# Side-chain changes in a minibinder against a spider helitron helicase-like protein

The target is a helitron helicase-like domain-containing protein from Araneus ventricosus, possibly a single domain of it.

Target sequence: MAILRKLGKPDLFLTFICNPSWSEILNCMEGVQRPEDRPDIIIHVFNMKLKELLEDICKHGIFGTVLAYIYVIEFQKRGLPHAHILLTLDSESKKFVQKIILTSL

Starting minibinder: RNYTIEDAKKALDRLKKIAGKNSIIINPPLNEEPYYILLIEGDKAYVIEDEELGEELERAVEEEDYDAISEYDEKVLELFKELKQ

The two are predicted to dock like this:
Amino acid sequence: MAILRKLGKPDLFLTFICNPSWSEILNCMEGVQRPEDRPDIIIHVFNMKLKELLEDICKHGIFGTVLAYIYVIEFQKRGLPHAHILLTLDSESKKFVQKIILTSL
Amino acid sequence: RNYTIEDAKKALDRLKKIAGKNSIIINPPLNEEPYYILLIEGDKAYVIEDEELGEELERAVEEEDYDAISEYDEKVLELFKELKQ
């Protein structure tokens, strides 16, 4: 599916990458299970965190005003989920993202 | 114009809470310099400037080459691991 045809060129590209050592994942483990043994738990916790991130992006304006967004969930070699989130922002919000980055220095 | 340094700090703190031990890679607006890459991981934020990686991502996204995007993600994570040593 051609995501760029639907959204156009995105202004901001984020990747959210799962770490199976999340305490929320480990708290759902029984006995000596490892995260690799329970992909159902990994995916569940990942979706919870992704929903929280998307809500912050779209509803709480963590990057300012989002004009459009698309996301895709993919699984890497180890079976761990990654989310690629593509955003179209207004011009003031693009400047805000630059400020966030510079504040990190 | 409505965004302050305090707003930016709040956004960073929120991103760190969401990420926790996971990684969030934030790339700058595509087709615009500078090519800063922000990694949020382990309650910390890391920034590098890398024109070659930025151009690699731009091409991969434009071509919708998700294998190349995944390779980019791994390169970014590996680069930050080396910097954290």

All structures here are computed, and every statement about binding is a prediction drawn from a modeled interface rather than a measurement.

## Round 1: A8S+Y36N

With A8S+Y36N, predicted affinity is about the same as the starting design's, so neither change is kept. In the binder's first helix, Ala8 touches target Lys99 and Ile100, whereas the similarly small serine touches Ile100 and Thr103. On the second strand, replacing Tyr36 with asparagine preserves contact with target Ile101 but loses Leu102.

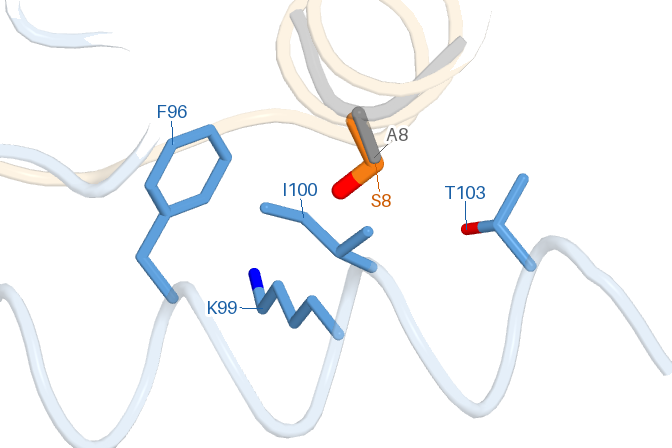
A8S near target Phe96, Lys99, Ile100 and Thr103, with the old side chain gray, the new one orange and target residues blue. Each close-up shows one of several predicted models, with close polar atoms joined by dashes; only those that persist from model to model count as bonds in the text.

## Round 2: L77I

L77I leaves predicted binding essentially unchanged, and the baseline stays. Leucine and isoleucine both reach target Ile17 from the binder's third helix, suggesting that either hydrophobic shape serves.

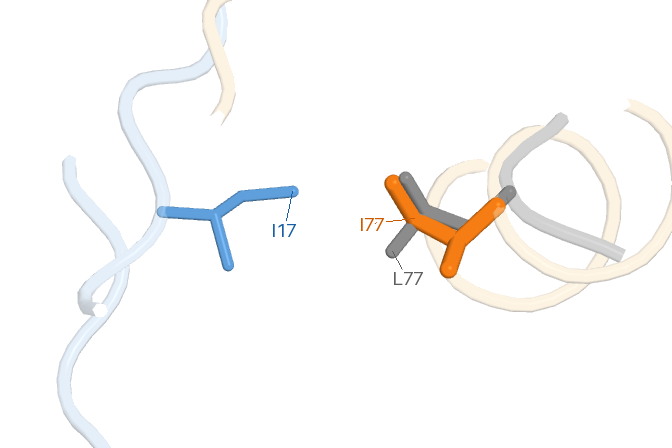
L77I beside target Ile17.

## Round 3: P29L+S70N

P29L+S70N gives a better predicted binder and becomes the baseline. Binder Pro29, in the loop after the first strand, only grazes the target. Leucine lies against target Pro10 and Phe13 and forms a backbone hydrogen bond with Asp11. That bond plausibly extends the pairing between binder and target strands, since leucine has the backbone NH that proline lacks.

In the third helix, binder Ser70 makes little contact, while the longer asparagine hydrogen-bonds to target Glu74. Binder Ile26 and Pro28 also gain contact with target Leu12. The changes arrive together, so neither can take the credit alone.

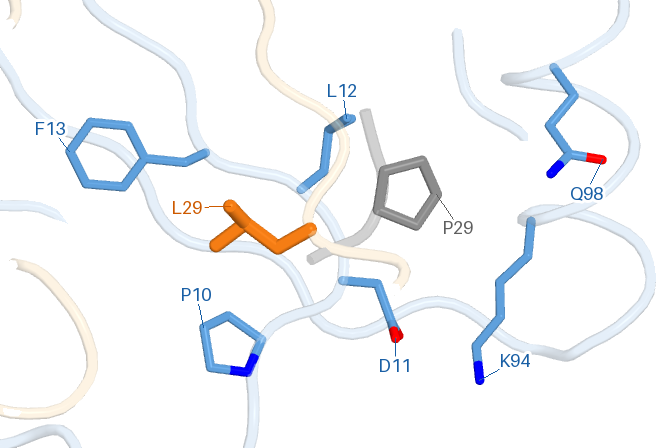
P29L with target Pro10, Asp11, Leu12 and Phe13.

## Round 4: A8D

A8D is predicted to weaken binding sharply and is dropped. In the baseline, binder Ala8 nestles against target Lys99, Ile100 and Thr103, but aspartate retains only Lys99. Binder Leu12 also loses target Ile100, and binder Tyr3 loses Gly64 and Glu92.

A larger, charged group probably fits this snug, partly hydrophobic site badly and disturbs the helix. That would agree with the small, neutral serine being tolerated in round 1.

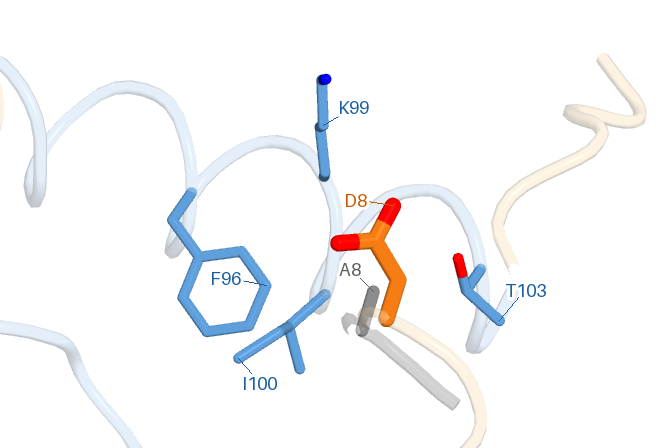
A8D among target Phe96, Lys99, Ile100 and Thr103.

## Round 5: R14V

Predicted affinity holds level with R14V, which is not kept. Arg14, in the binder's first helix, forms a salt bridge with target Asp56 and touches Ile62. Valine contacts both without the charge pairing, so the bridge appears dispensable.

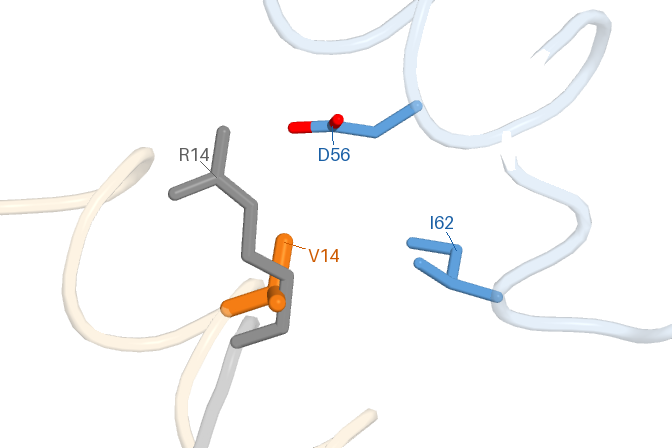
R14V next to target Asp56 and Ile62.

## Round 6: R1K

R1K makes no real difference to predicted binding, and the baseline stands. Both positive side chains at the binder's N-terminus merely brush target Glu92, so the swap has little to act on.

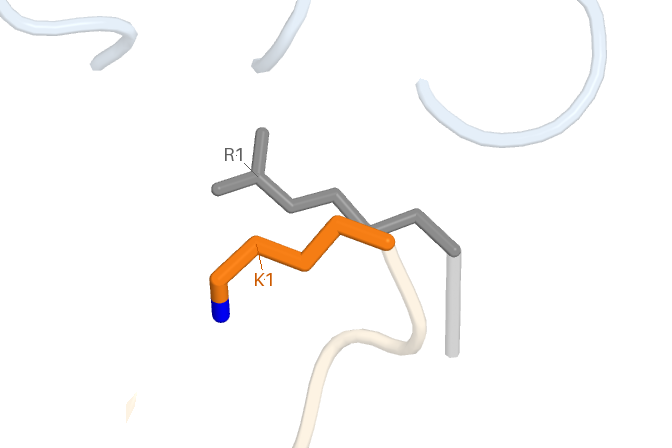
R1K, with no target residue close enough to be drawn.

## Round 7: D7E

D7E is neither a better nor a poorer predicted binder and is set aside. Aspartate and glutamate in the binder's first helix both rest against target Phe96, and the extra length finds no new partner.

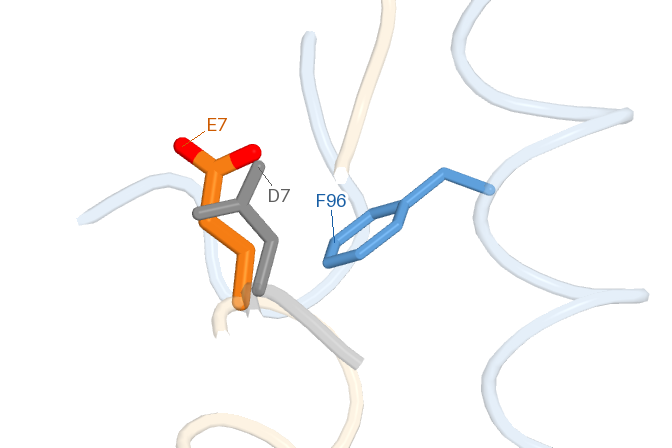
D7E beside target Phe96.

## Round 8: D73E

With D73E, predicted affinity stays about where it was, so aspartate remains. From the third helix, binder Asp73 hydrogen-bonds to target Thr15 and His84. Glutamate bonds to His82 instead and touches Thr15 and Ile17, while binder Asn27 loses a hydrogen bond to the target Phe13 backbone. This looks like an even trade of polar contacts.

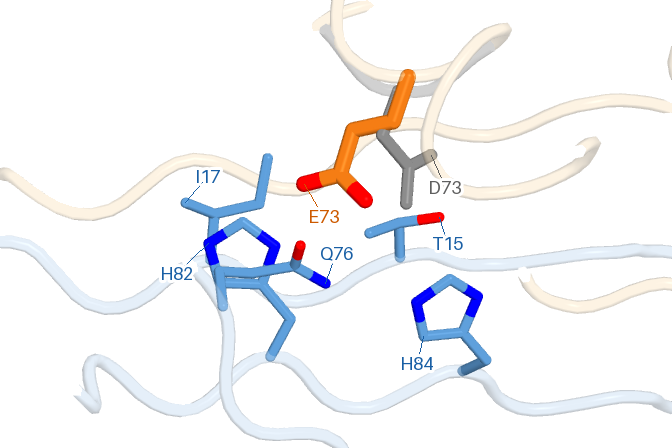
D73E with target Thr15, Ile17, His82 and His84.

## Round 9: E64F

E64F has no clear effect on predicted binding and is not adopted. Glu64, in the loop between the binder's second and third helices, touches target Ala2 and Leu4. Phenylalanine finds no lasting contact despite its large hydrophobic ring.

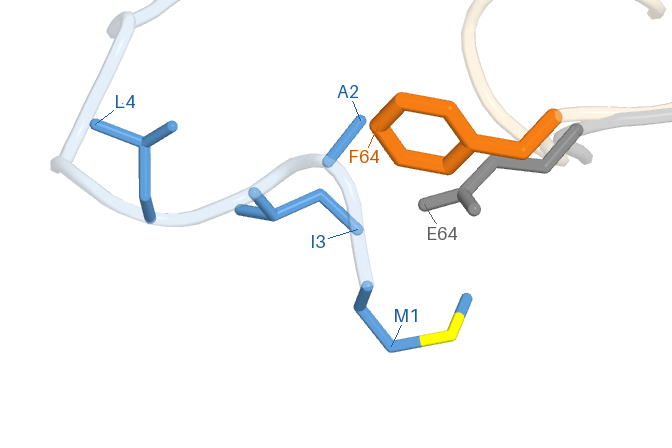
E64F near target Met1, Ala2, Ile3 and Leu4.

## Round 10: E64G

For E64G, predicted affinity is also comparable to the baseline's, and glutamate stays. Glycine gives up the same contacts with target Ala2 and Leu4, suggesting that they contribute little.

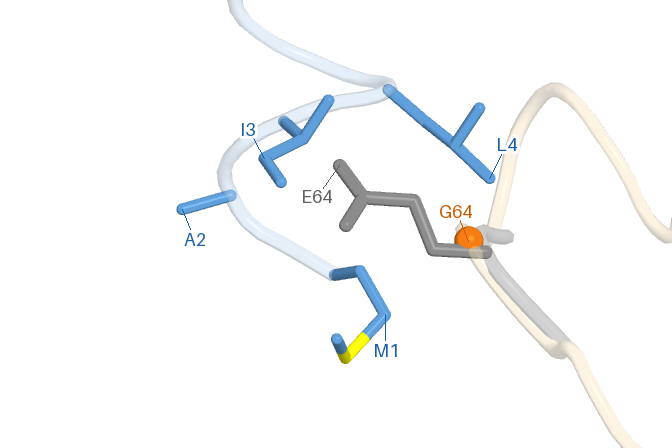
E64G near target Met1, Ala2, Ile3 and Leu4.

## Round 11: S23V

S23V is predicted to bind about as well as the baseline and is not carried forward. On the binder's first strand, serine and valine both touch target Ile17 and hydrogen-bond with it backbone to backbone. Valine generally suits strands, but this bond needs no particular side chain.

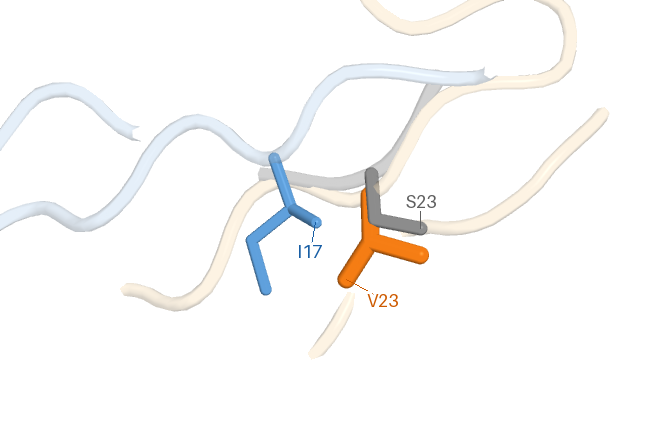
S23V beside target Ile17.

## Round 12: A45L+L57I

Together, A45L+L57I leave predicted affinity steady, and neither is retained. On the binder's third strand, leucine reaches target Ser104, which Ala45 only skims. In the second helix, isoleucine preserves Leu57's hydrophobic contact with target Phe13. The added bulk against a small polar residue brings no evident benefit in this pairing.

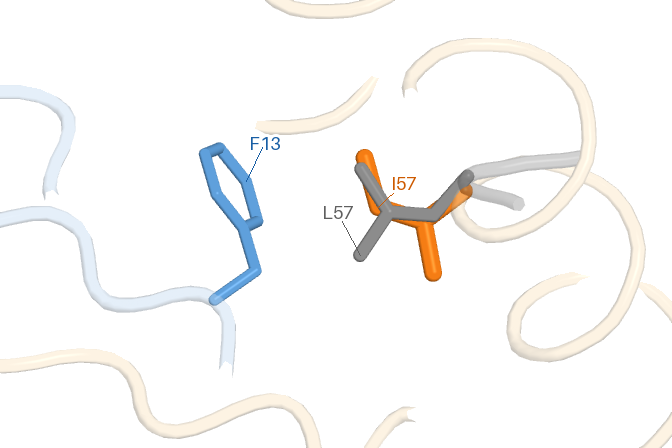
L57I beside target Phe13.

## Round 13: E62L

E62L does not shift predicted binding appreciably, so the baseline holds. Glu62, in the binder's second helix, has no persistent target partner in the baseline. Leucine reaches target Leu4, but this hydrophobic contact seems too peripheral to matter.

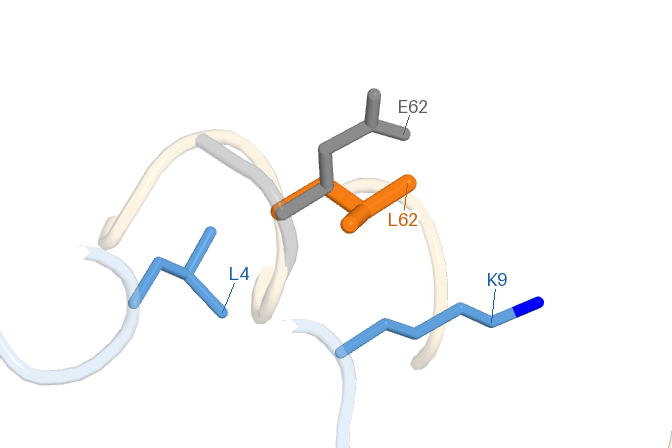
E62L with target Leu4 and Lys9.

## Round 14: N22D

N22D yields much the same predicted affinity and is not kept. Binder Asn22, in the loop leading into the first strand, touches target Phe16, Cys18 and Asn19 and hydrogen-bonds to the Asn19 backbone. Aspartate keeps that bond and the Phe16 contact, adding a hydrogen bond to target Trp22 and a salt bridge with Lys49. The cost of shielding a charge from water may offset these gains.

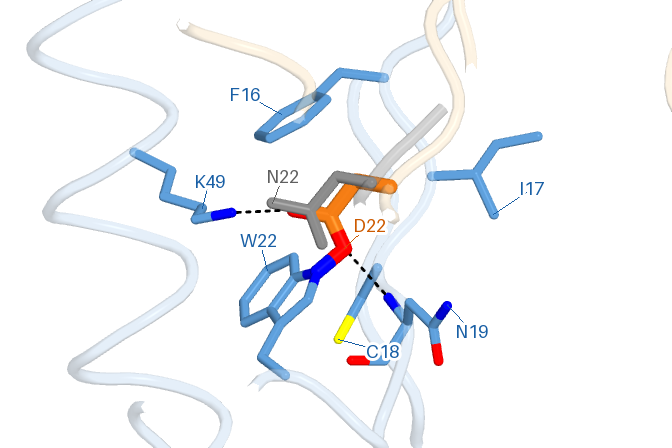
N22D among target Phe16, Cys18, Asn19, Trp22 and Lys49.

## Round 15: E64P

Predicted binding is effectively unmoved by E64P, and the baseline is unchanged. Proline in this binder loop touches target Leu4 and Arg5 in place of Ala2 and Leu4. Aromatic, flexible and rigid replacements all fare alike, which points to a permissive position.

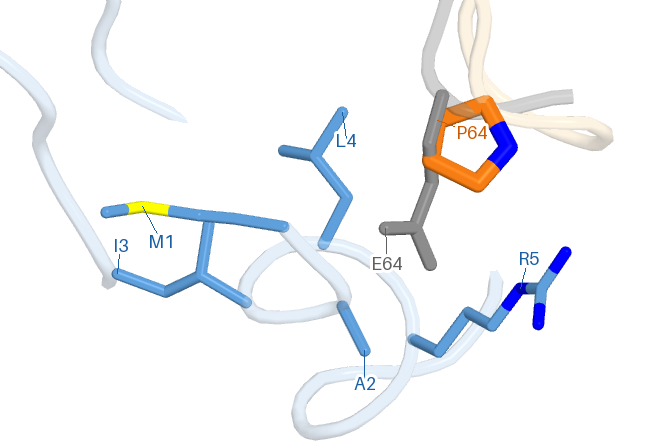
E64P near target Ala2, Ile3, Leu4 and Arg5.

## Round 16: N22G

N22G is predicted to strengthen binding and becomes the baseline. Glycine surrenders the asparagine's contacts with target Phe16, Cys18 and Asn19, including the hydrogen bond, and sits only loosely against the target. However, binder Ile18 gains contact with target Phe16 and a backbone hydrogen bond to Lys49, and binder Arg14 forms a salt bridge with Glu52.

Removing the side chain may let the loop bend and the first helix settle more closely. Aspartate, being about asparagine's size, would offer no such freedom.

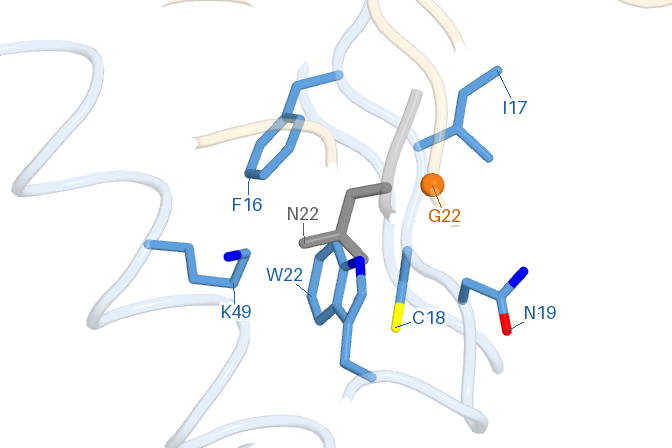
N22G among target Phe16, Cys18, Asn19, Trp22 and Lys49.

## Round 17: E51D

Predicted affinity is higher with E51D, which is kept. Neither glutamate nor aspartate at this position in the binder's second helix holds a contact with the target. Elsewhere, binder Pro28 gains target Val97, binder Val61 gains Pro10, and binder Glu58 forms a salt bridge with Lys9, while binder Leu29 loses Pro10 and Val47 loses Ile101. Any effect is presumably indirect, and the contacts do not establish its cause.

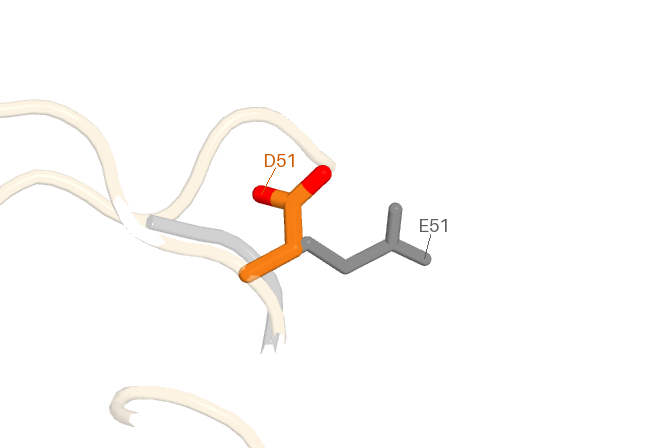
E51D, with no target residue close enough to be drawn.

## The final design

The best design carries N22G+P29L+E51D+S70N. It is a far better predicted binder than the starting design, and its interface is modeled with confidence.

Final sequence: RNYTIEDAKKALDRLKKIAGKGSIIINPLLNEEPYYILLIEGDKAYVIEDDELGEELERAVEEEDYDAINEYDEKVLELFKELKQ

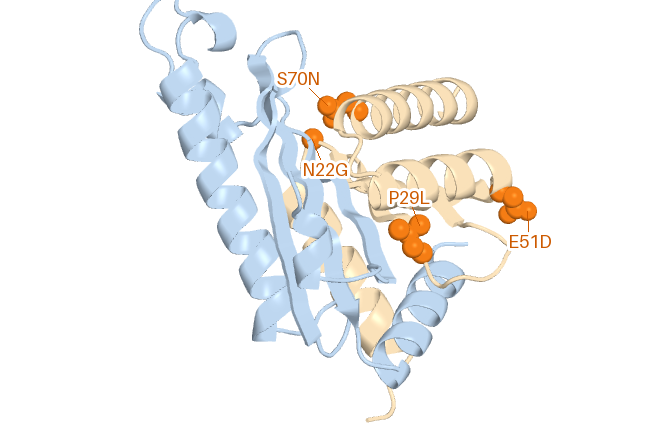
The final complex, with the target pale blue, the binder pale orange and side chains that differ from the start shown as orange spheres.

## What this target wants from a binder

The predictions favor a binder strand paired along the target's strand. Binder Ser23, Ile25, Asn27 and Leu29 make backbone hydrogen bonds with target Ile17, Thr15, Phe13 and Asp11, respectively. Hydrophobic Ile24, Ile26 and Pro28 line the interface alongside them, and glycine is preferred at binder position 22, just before the strand.

The binder's first helix supplies another hydrophobic face, with Ala11, Leu12, Leu15 and Ile18 covering target Leu53, Ile62, Phe63 and Ile100. Binder position 8 appears to need a small, uncharged residue, and aspartate there is the clearest thing to avoid.

On the remaining helices, hydrophobic binder residues at 57, 61 and 69 surround target Phe13, while polar Asn70 and Asp73 hydrogen-bond to target Thr15, Glu74, His82 and His84. The predictions favor Leu29 and Asn70 as a pair, and Asp51 for reasons that remain unclear. They give little reward for an extra salt bridge at binder position 22 or for hydrophobic side chains at 62 and 64, near the target's N-terminus.